# Nanobody variants against a gammaproteobacterial DUF1488 domain-containing protein

Target sequence: MEFEDAASWDDKFSGVKFAAKAAGKRYIFAVSRSALIDFFQTADTKEQAFLNFEENRSRFERLATRRVVEEKLPHDDGPIVITYLICIEYQL

Starting nanobody, numbered sequentially like the target: QLQLVESGGGLVQAGGSMRLSCAASGSVSGYAMGWHRQAPGKQRELVAAIFGGFTLMDDSVKGRFTISRDNTKNTVYLQMNSLKVEDTAVYYCARLDASRGGADYWGQGTQVTVSS

Predicted structure:
């Protein structure tokens, strides 16, 4: 999967959205606040969430790829959510 | 001791554009940098961040604002287009550091006022 070099913060979701392309299809992923803050046990700020994501970007990208492949998730059924529990399950 | 100085703020009509600059007194390469804003009666919040070639934009400004940096000038920019009245705030530049729980150096801020 080819991951984009830009992300966004979604206030309603309270987390980071990022995207990748594969086989002409664009997949959107959403990493929850619990995955960014509680999993890493850091201060609860947008700044810290960005830093946690950026410093662990390759780990999140690998997890996102595994979810799509192993669970055969579609590209067009809304964002693929990565929660605290998903991080535990996939051994982030 | 790092100093951050914002410039480029002022009064602009809705739909207009403005470019903010943040000049650092020393090298900030190797650090993430953020633009924050504080509207009247609100808490200061991150609007955009950049580290290396990777960027994050708050959804409220995505597609309208662009963050960039020039490491040779130790300067970070915020290009603001299609400005709205709700973008009215004091804009702050900050250096971000995970070992310090987030922002560790702040500029003094520059006022942006968007009139209808």
């Amino acid at each position: 999967m080819e991951f984009e070099d830009a992300a966004s913060w979604d206030d309603k979701f309270s987390g980071v959205k990022f995207a990748a392309k594969a086989a002409g299809k664009r997949y959107i992923f959403a990493v929850s606040r619990s995955a960014l803050i509680d999993f890493f046990q850091t201060a609860d700020t947008k700044e810290q969430a960005f830093l946690n994501f950026e410093e662990n970007r390759s780990r999140f990208e690998r997890l996102a790829t595994r979810r799509v492949v192993e669970e055969k998730l579609p590209h067009d059924d809304g964002p693929i959510v990565i929660t605290y529990l998903i991080c535990i399950e996939y051994q982030l | 001791q790092l100093q951050l100085v914002e410039s480029g703020g002022g009064l602009v009509q809705a739909g207009g554009s403005m470019r903010l600059s943040c000049a650092a007194s020393g090298s900030v390469s190797g650090y993430a940098m953020g633009w924050h804003r504080q509207a009247p009666g609100k808490q200061r919040e991150l609007v955009a961040a950049i580290f290396g070639g990777f960027t994050l934009m708050d959804d409220s400004v995505k597609g309208r604002f662009t963050i960039s940096r020039d490491n040779t000038k130790n300067t970070v920019y915020l290009q603001m287009n299609s400005l709205k009245v709700e973008d009215t705030a004091v804009y702050y530049c900050a250096r971000l550091d995970a070992s310090r729980g987030g922002a560790d150096y702040w500029g003094q801020g520059t006022q942006v006022t968007v009139s209808s």

All structures and outcomes here are computed predictions, with no binding measurements behind them.

Mutant 1. T55V replaces a CDR2 threonine whose backbone hydrogen-bonds to the backbone of target Asp5 and Ala7. As modeled, it appears to impair binding, and the starting design remains the reference. Val55 keeps the Ala7 bond and touches target Ala6, but the Asp5 bond is lost, and binder Phe54 leaves target Ala6, Ala7 and Phe50. A hydrophobic side chain may unsettle the backbone pairing here.

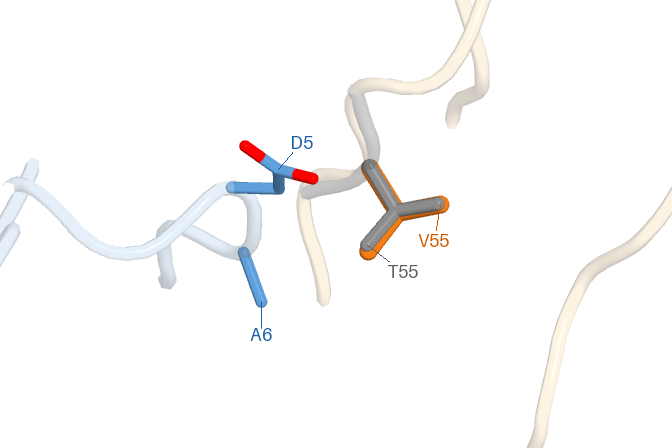
T55V beside target Asp5 and Ala6, with the old side chain gray, the new one orange and target residues blue. These views use one predicted model apiece and draw its polar contacts as dashes; the text counts only contacts that most of the models share.

Mutant 2. L56Q changes the CDR2 leucine that rests against target Ser8, Val16 and Phe50. The substitution is predicted to weaken the interaction greatly. No reliable bound arrangement emerges, so the new contacts are unknown. A polar amide probably pays too much to shed its water beside valine and phenylalanine.

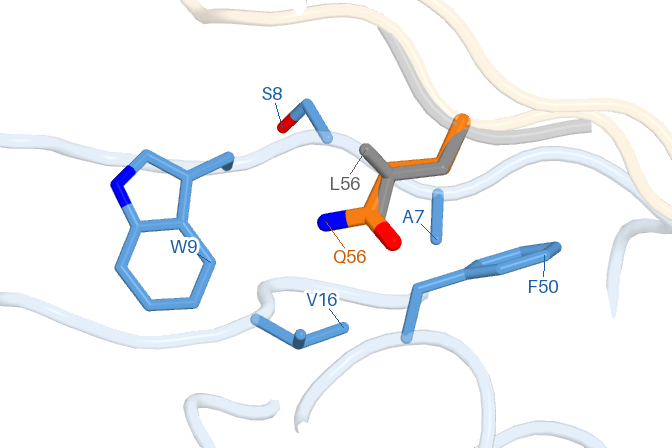
L56Q overlaid on the reference pose, near target Ser8, Val16 and Phe50.

Mutant 3. L56F puts an aromatic ring in place of the same leucine, against target Ser8, Val16 and Phe50. Following this substitution, the nanobody is predicted to bind more weakly. Phe56 adds target Ala7 and Trp9, but binder Phe51 loses target Phe50, and binder Phe54 loses target Ala6 and Ala7. The rigid ring seems to gain contact at its neighbors' expense.

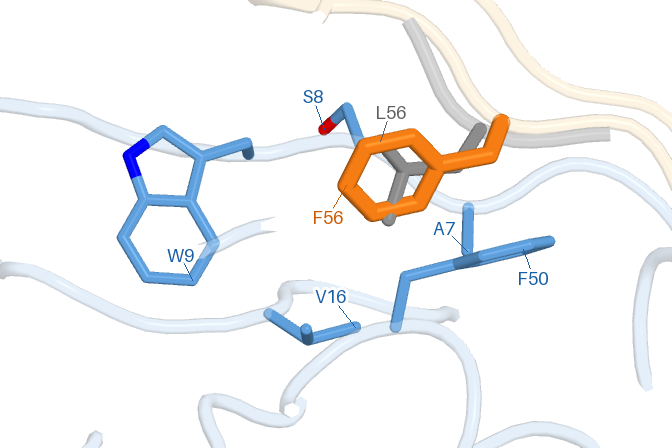
L56F among target Ala7, Ser8, Trp9, Val16 and Phe50.

Mutant 4. F51I+L56Y alters two CDR2 residues: Phe51, which lies on target Phe50 and Glu54, and Leu56, which meets target Ser8, Val16 and Phe50. We'd expect binding to be much weaker than the reference's. The mutant cannot be placed on the target with confidence. Tyr56 may crowd the site as Phe56 seems to, but its effect cannot be separated from that of Ile51.

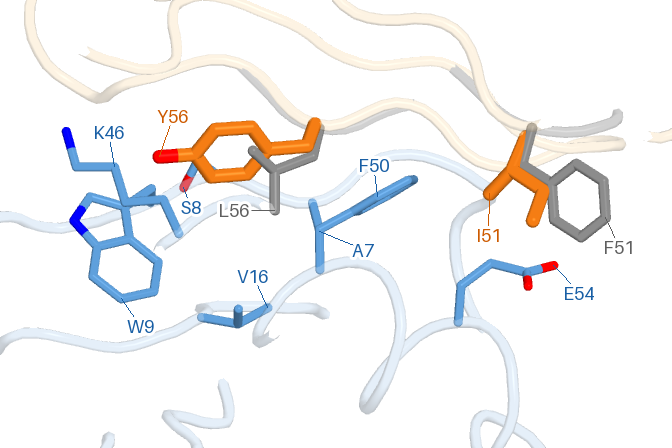
F51I+L56Y overlaid on the reference pose, near target Trp9, Val16, Phe50 and Glu54.

Mutant 5. G101P replaces a CDR3 glycine that only grazes target Ala43, Thr45 and Gln48. In the model, it appears to impair binding severely, and the resulting complex is too uncertain to interpret. Glycine allows backbone angles that proline forbids, so the likely cost is in the shape of the loop.

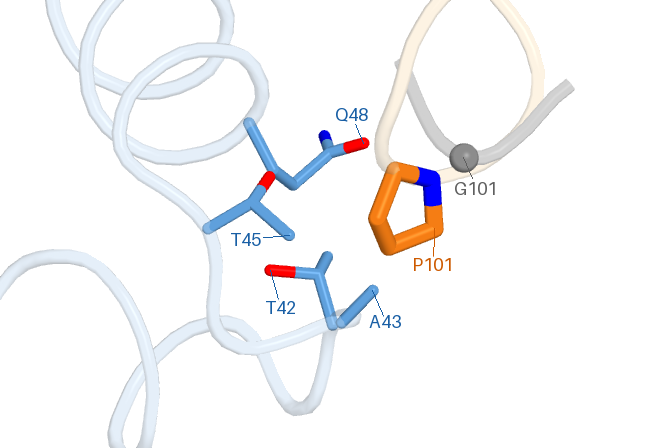
G101P overlaid on the reference pose, near target Ala43, Thr45 and Gln48.

Mutant 6. L56M swaps the leucine on target Ser8, Val16 and Phe50 for an unbranched side chain. Its predicted effect is to strengthen the interaction, and this mutant becomes the reference. Met56 keeps Ser8 and Phe50, gives up Val16 and reaches target Ala7 and Trp9. Phe56 reaches these too, but methionine costs its neighbors no contacts, probably because it can bend to fit.

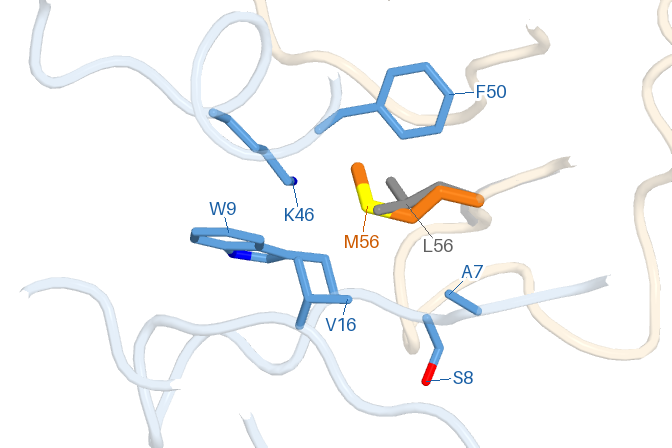
L56M among target Ala7, Ser8, Trp9, Val16 and Phe50.

Mutant 7. F51K puts a positive charge where the CDR2 ring lies on target Phe50 and Glu54. With this substitution, the nanobody is predicted to bind more strongly, and the reference now carries F51K+L56M. Lys51 keeps both contacts and adds a salt bridge to Glu54. Its hydrocarbon stem plausibly stands in for the ring while its amine complements the acidic side of the target helix.

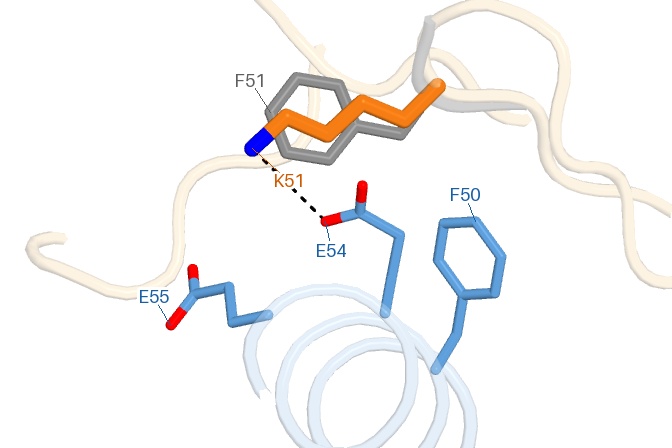
F51K beside target Phe50, Glu54 and Glu55.

Mutant 8. D97N removes the charge from a CDR3 aspartate that only brushes target Leu51. We'd expect this mutant to bind more weakly than the reference. Asn97 makes the same marginal contact, so the interface does not explain the result.

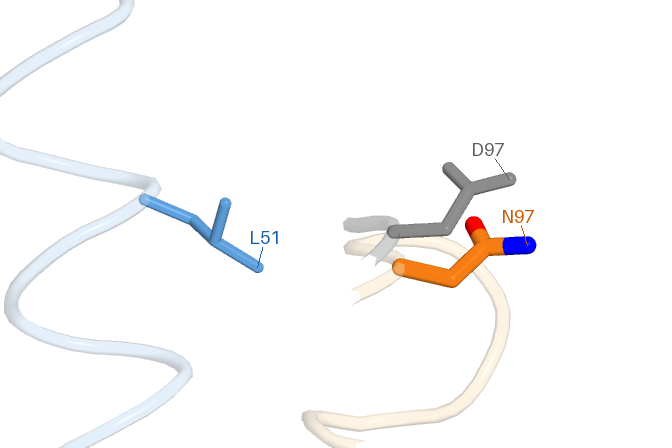
D97N beside target Leu51.

Mutant 9. T55L gives a larger, nonpolar side chain to the CDR2 position that pairs with the backbone of target Asp5 and Ala7. As modeled, it appears to impair binding. Like Val55, Leu55 touches target Ala6 and keeps the Ala7 bond while losing the one to Asp5. Two differently shaped hydrophobic residues behave alike, which suggests a role for the threonine hydroxyl.

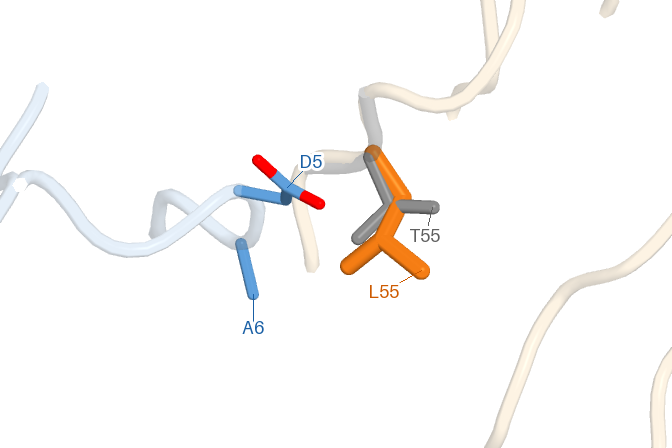
T55L beside target Asp5 and Ala6.

Mutant 10. F54R+A98L changes Phe54 in CDR2, which spans target Asp5, Ala6, Ala7, Phe50, Phe53, Glu54 and Arg57, and Ala98 in CDR3, which touches target Leu51. The pair is predicted to leave the interaction about as strong as before, and it is not carried forward. Arg54 forms salt bridges with target Asp5 and Glu54 but covers less of the site and sits near the like-charged Arg57. Leu98 adds target Glu55, binder Lys51 moves its salt bridge from Glu54 to Glu55, and binder Thr55 loses its Asp5 bond. The gains and losses may simply cancel.

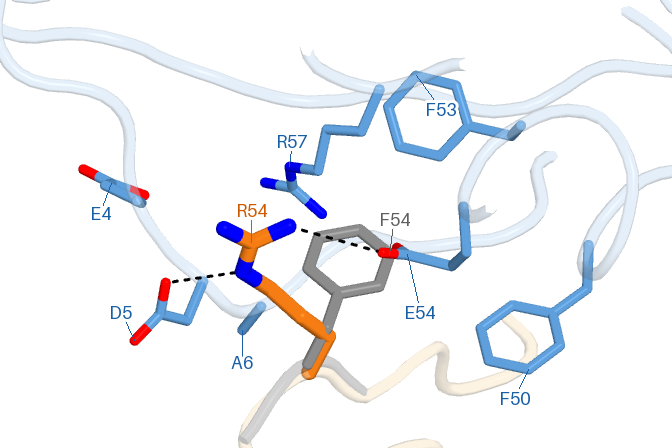
F54R near target Asp5, Phe50, Glu54 and Arg57.

Mutant 11. D97V places a branched hydrophobic residue where the CDR3 aspartate skims target Leu51. Following the substitution, predicted binding is weaker. Val97 makes only faint contact with target Gln48 and Leu51, although binder Leu96 gains target Phe50. These contacts do not account for the loss, which may arise within the loop.

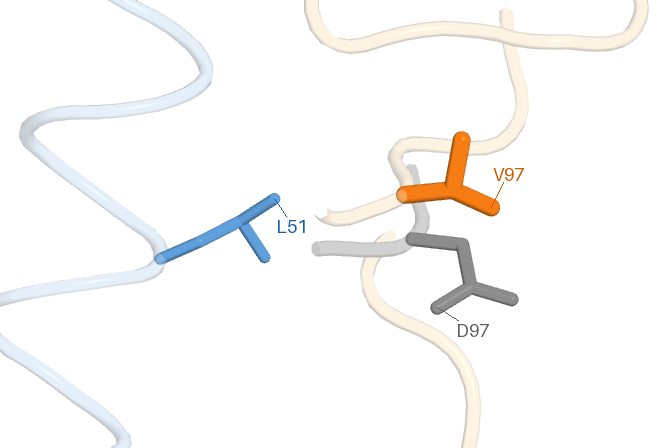
D97V beside target Leu51.

Mutant 12. A32V enlarges a CDR1 alanine that just reaches target Phe50 and Leu51. We'd expect binding to be far weaker than the reference's. Val32 settles against Leu51, but binder Lys51 loses both its Phe50 contact and its salt bridge to target Glu54, and binder Phe54 leaves target Ala6. The added bulk probably displaces these CDR2 side chains.

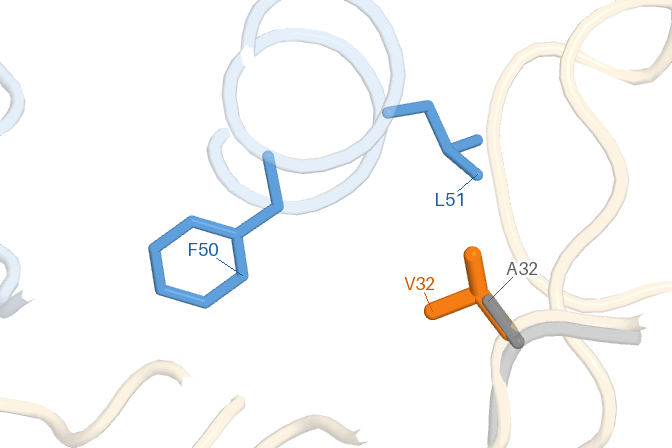
A32V beside target Phe50 and Leu51.

Mutant 13. D97I exchanges the CDR3 aspartate at the edge of target Leu51 for isoleucine. In the model, it appears to impair binding. The contacts mirror those of Val97: a light touch on target Gln48 and Leu51, with binder Leu96 gaining target Phe50. Since Asn, Val and Ile all fall short, the carboxylate itself may help organize CDR3.

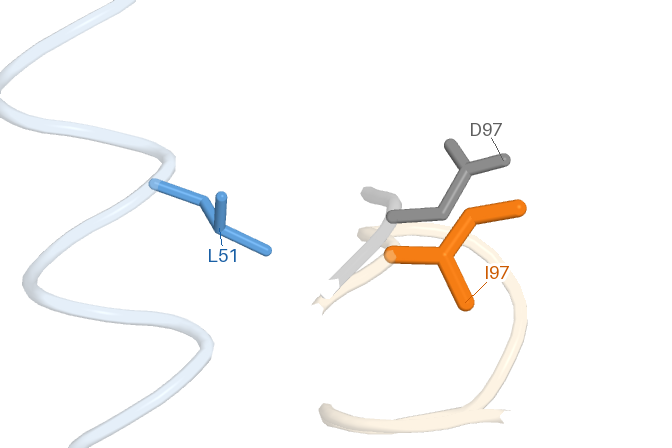
D97I beside target Leu51.

Mutant 14. G101P is now made in the F51K+L56M reference, where the CDR3 glycine lightly touches target Gln48. It is predicted to weaken the interaction sharply. Pro101 grazes target Thr45 instead, and binder Leu96 gains target Phe50, but binder Lys51 loses target Glu54 and binder Phe54 loses target Ala6. A constrained CDR3 may shift how the whole nanobody sits.

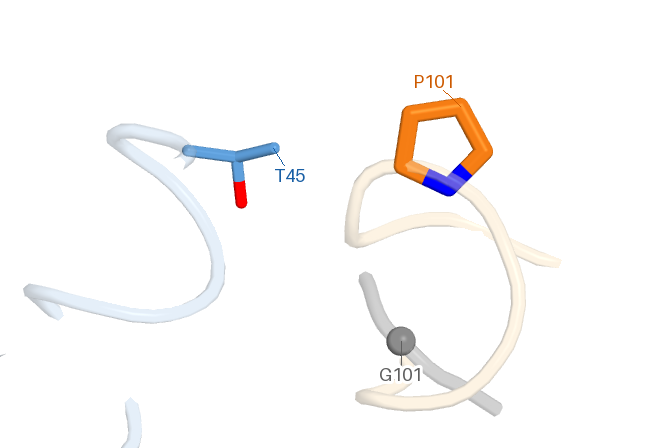
G101P near target Thr45, with the reference overlaid on the mutant's pose.

Mutant 15. F54V shrinks the CDR2 residue that stretches from target Asp5, Ala6 and Ala7 across to Phe50, Phe53, Glu54 and Arg57. After this substitution, the nanobody is predicted to bind much more weakly. Val54 retains only Glu54, and binder Thr55 loses its backbone bond to Asp5. Valine seems too short to span the site and, unlike arginine, offers no salt bridges in return.

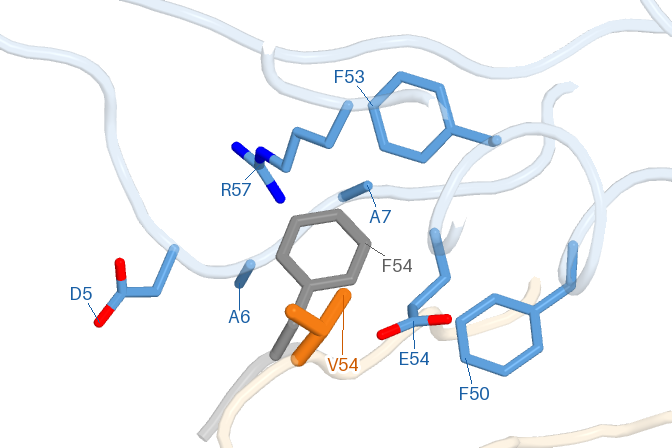
F54V among target Asp5, Ala6, Ala7, Phe50, Phe53, Glu54 and Arg57.

Mutant 16. F54R+M56A replaces that same broadly contacting ring and trims the methionine lying on target Ala7, Ser8, Trp9 and Phe50. We'd expect far weaker binding than the reference's. The model gives no dependable placement. Since Arg54 is tolerated in mutant 10, the likely cause is the loss of Met56, or of both hydrophobic side chains together, though M56A is not tested alone.

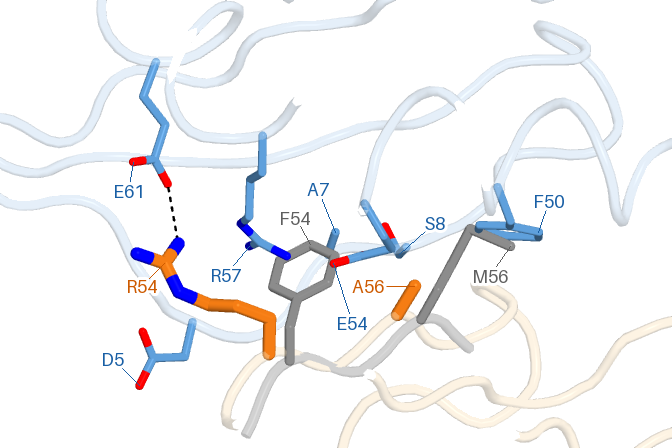
F54R+M56A near target Asp5, Ala7, Ser8, Phe50 and Glu54.

Mutant 17. A32F+D58F puts rings at Ala32 in CDR1, on the fringe of target Phe50 and Leu51, and at Asp58 in CDR2, which forms a salt bridge with target Lys46 and lies near target Asp11. As modeled, the pair appears to impair binding severely. No trustworthy contacts can be read from the structure. Crowding at position 32, as suspected for valine, and removal of the salt bridge could each contribute.

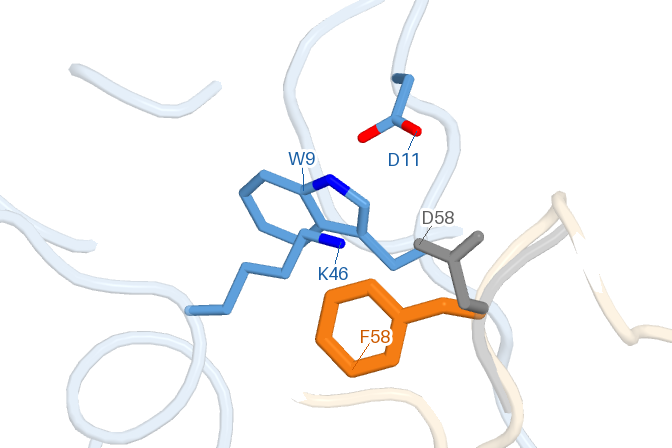
D58F overlaid on the reference pose, near target Trp9, Asp11 and Lys46.

Mutant 18. F54R+R100S replaces the CDR2 ring that reaches from target Asp5 to Arg57, along with a CDR3 arginine that has no consistent target contact. The pair is predicted to strengthen the interaction, and both substitutions enter the reference. Arg54 again bridges to target Asp5 and Glu54 despite the nearby Arg57, and binder Lys51 switches to target Glu55, while Ser100 makes no lasting contact. Engaging all three acidic residues may help, but mutant 10 has the same bridges with no net gain. R100S may therefore act indirectly, and neither substitution can take the credit alone.

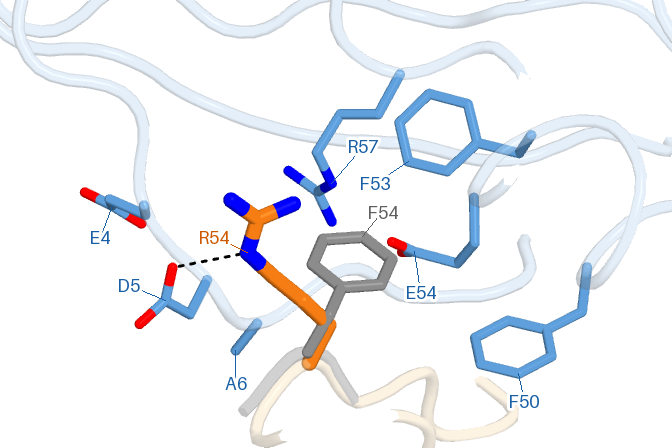
F54R near target Asp5, Phe50, Glu54 and Arg57.

Mutant 19. A49V+K51S alters two CDR2 residues that lie against target Phe50, with Lys51 also bridging to target Glu55. Following these substitutions, predicted binding is much weaker. Val49 still touches Phe50, but Ser51 has no stable contact, and binder Leu96 loses target Glu47 while binder Met56 gains target Val16. Losing the lysine's reach and charge is a plausible cause, though extra bulk at position 49 may share in it.

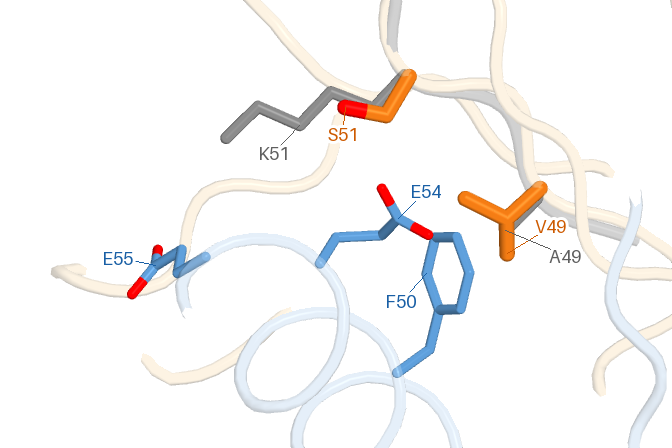
A49V+K51S beside target Phe50, Glu54 and Glu55.

The best design in the series is mutant 18, which carries F51K+F54R+L56M+R100S. It has a confidently modeled interface and is predicted to bind far better than the starting design.

Final sequence: QLQLVESGGGLVQAGGSMRLSCAASGSVSGYAMGWHRQAPGKQRELVAAIKGGRTMMDDSVKGRFTISRDNTKNTVYLQMNSLKVEDTAVYYCARLDASSGGADYWGQGTQVTVSS

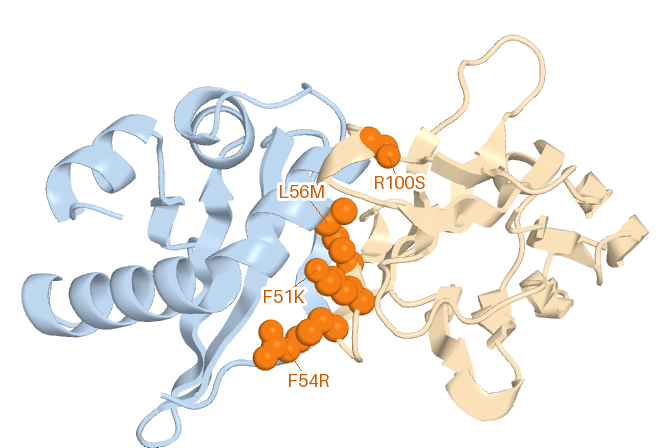
The final complex, with the target pale blue, the binder pale orange and the side chains of F51K+F54R+L56M+R100S as orange spheres.

Against this target, the predictions favor a CDR2 that pairs with the edge of the target strand while covering Phe50 on the helix. Binder Thr55, Met57 and Asp59 supply backbone hydrogen bonds to target Ala7 and Trp9, and threonine at 55 does better than valine or leucine. Between strand and helix, position 56 prefers a flexible hydrophobic side chain, with methionine ahead of leucine, phenylalanine behind it and glutamine far behind.

Long, positively charged side chains are favored opposite target Asp5, Glu54 and Glu55. Lysine at binder position 51 improves predicted binding on its own. Position 54 appears to need reach, from either phenylalanine or arginine, although the evidence for arginine comes only from double mutants. Elsewhere in the final model, binder Glu45 and Asp58 form salt bridges with target Lys46, and binder Asp59 with target Lys17. Binder His36, Leu46 and Leu96 gather around target Glu47. None of these supporting positions is varied alone.

The predictions also favor keeping a small alanine at binder position 32, aspartate at 97 and glycine at 101, even though these hardly touch the target. They argue against proline at 101, short side chains at 54 and probably at 51 and 56, and added bulk that gains a contact by displacing its neighbors.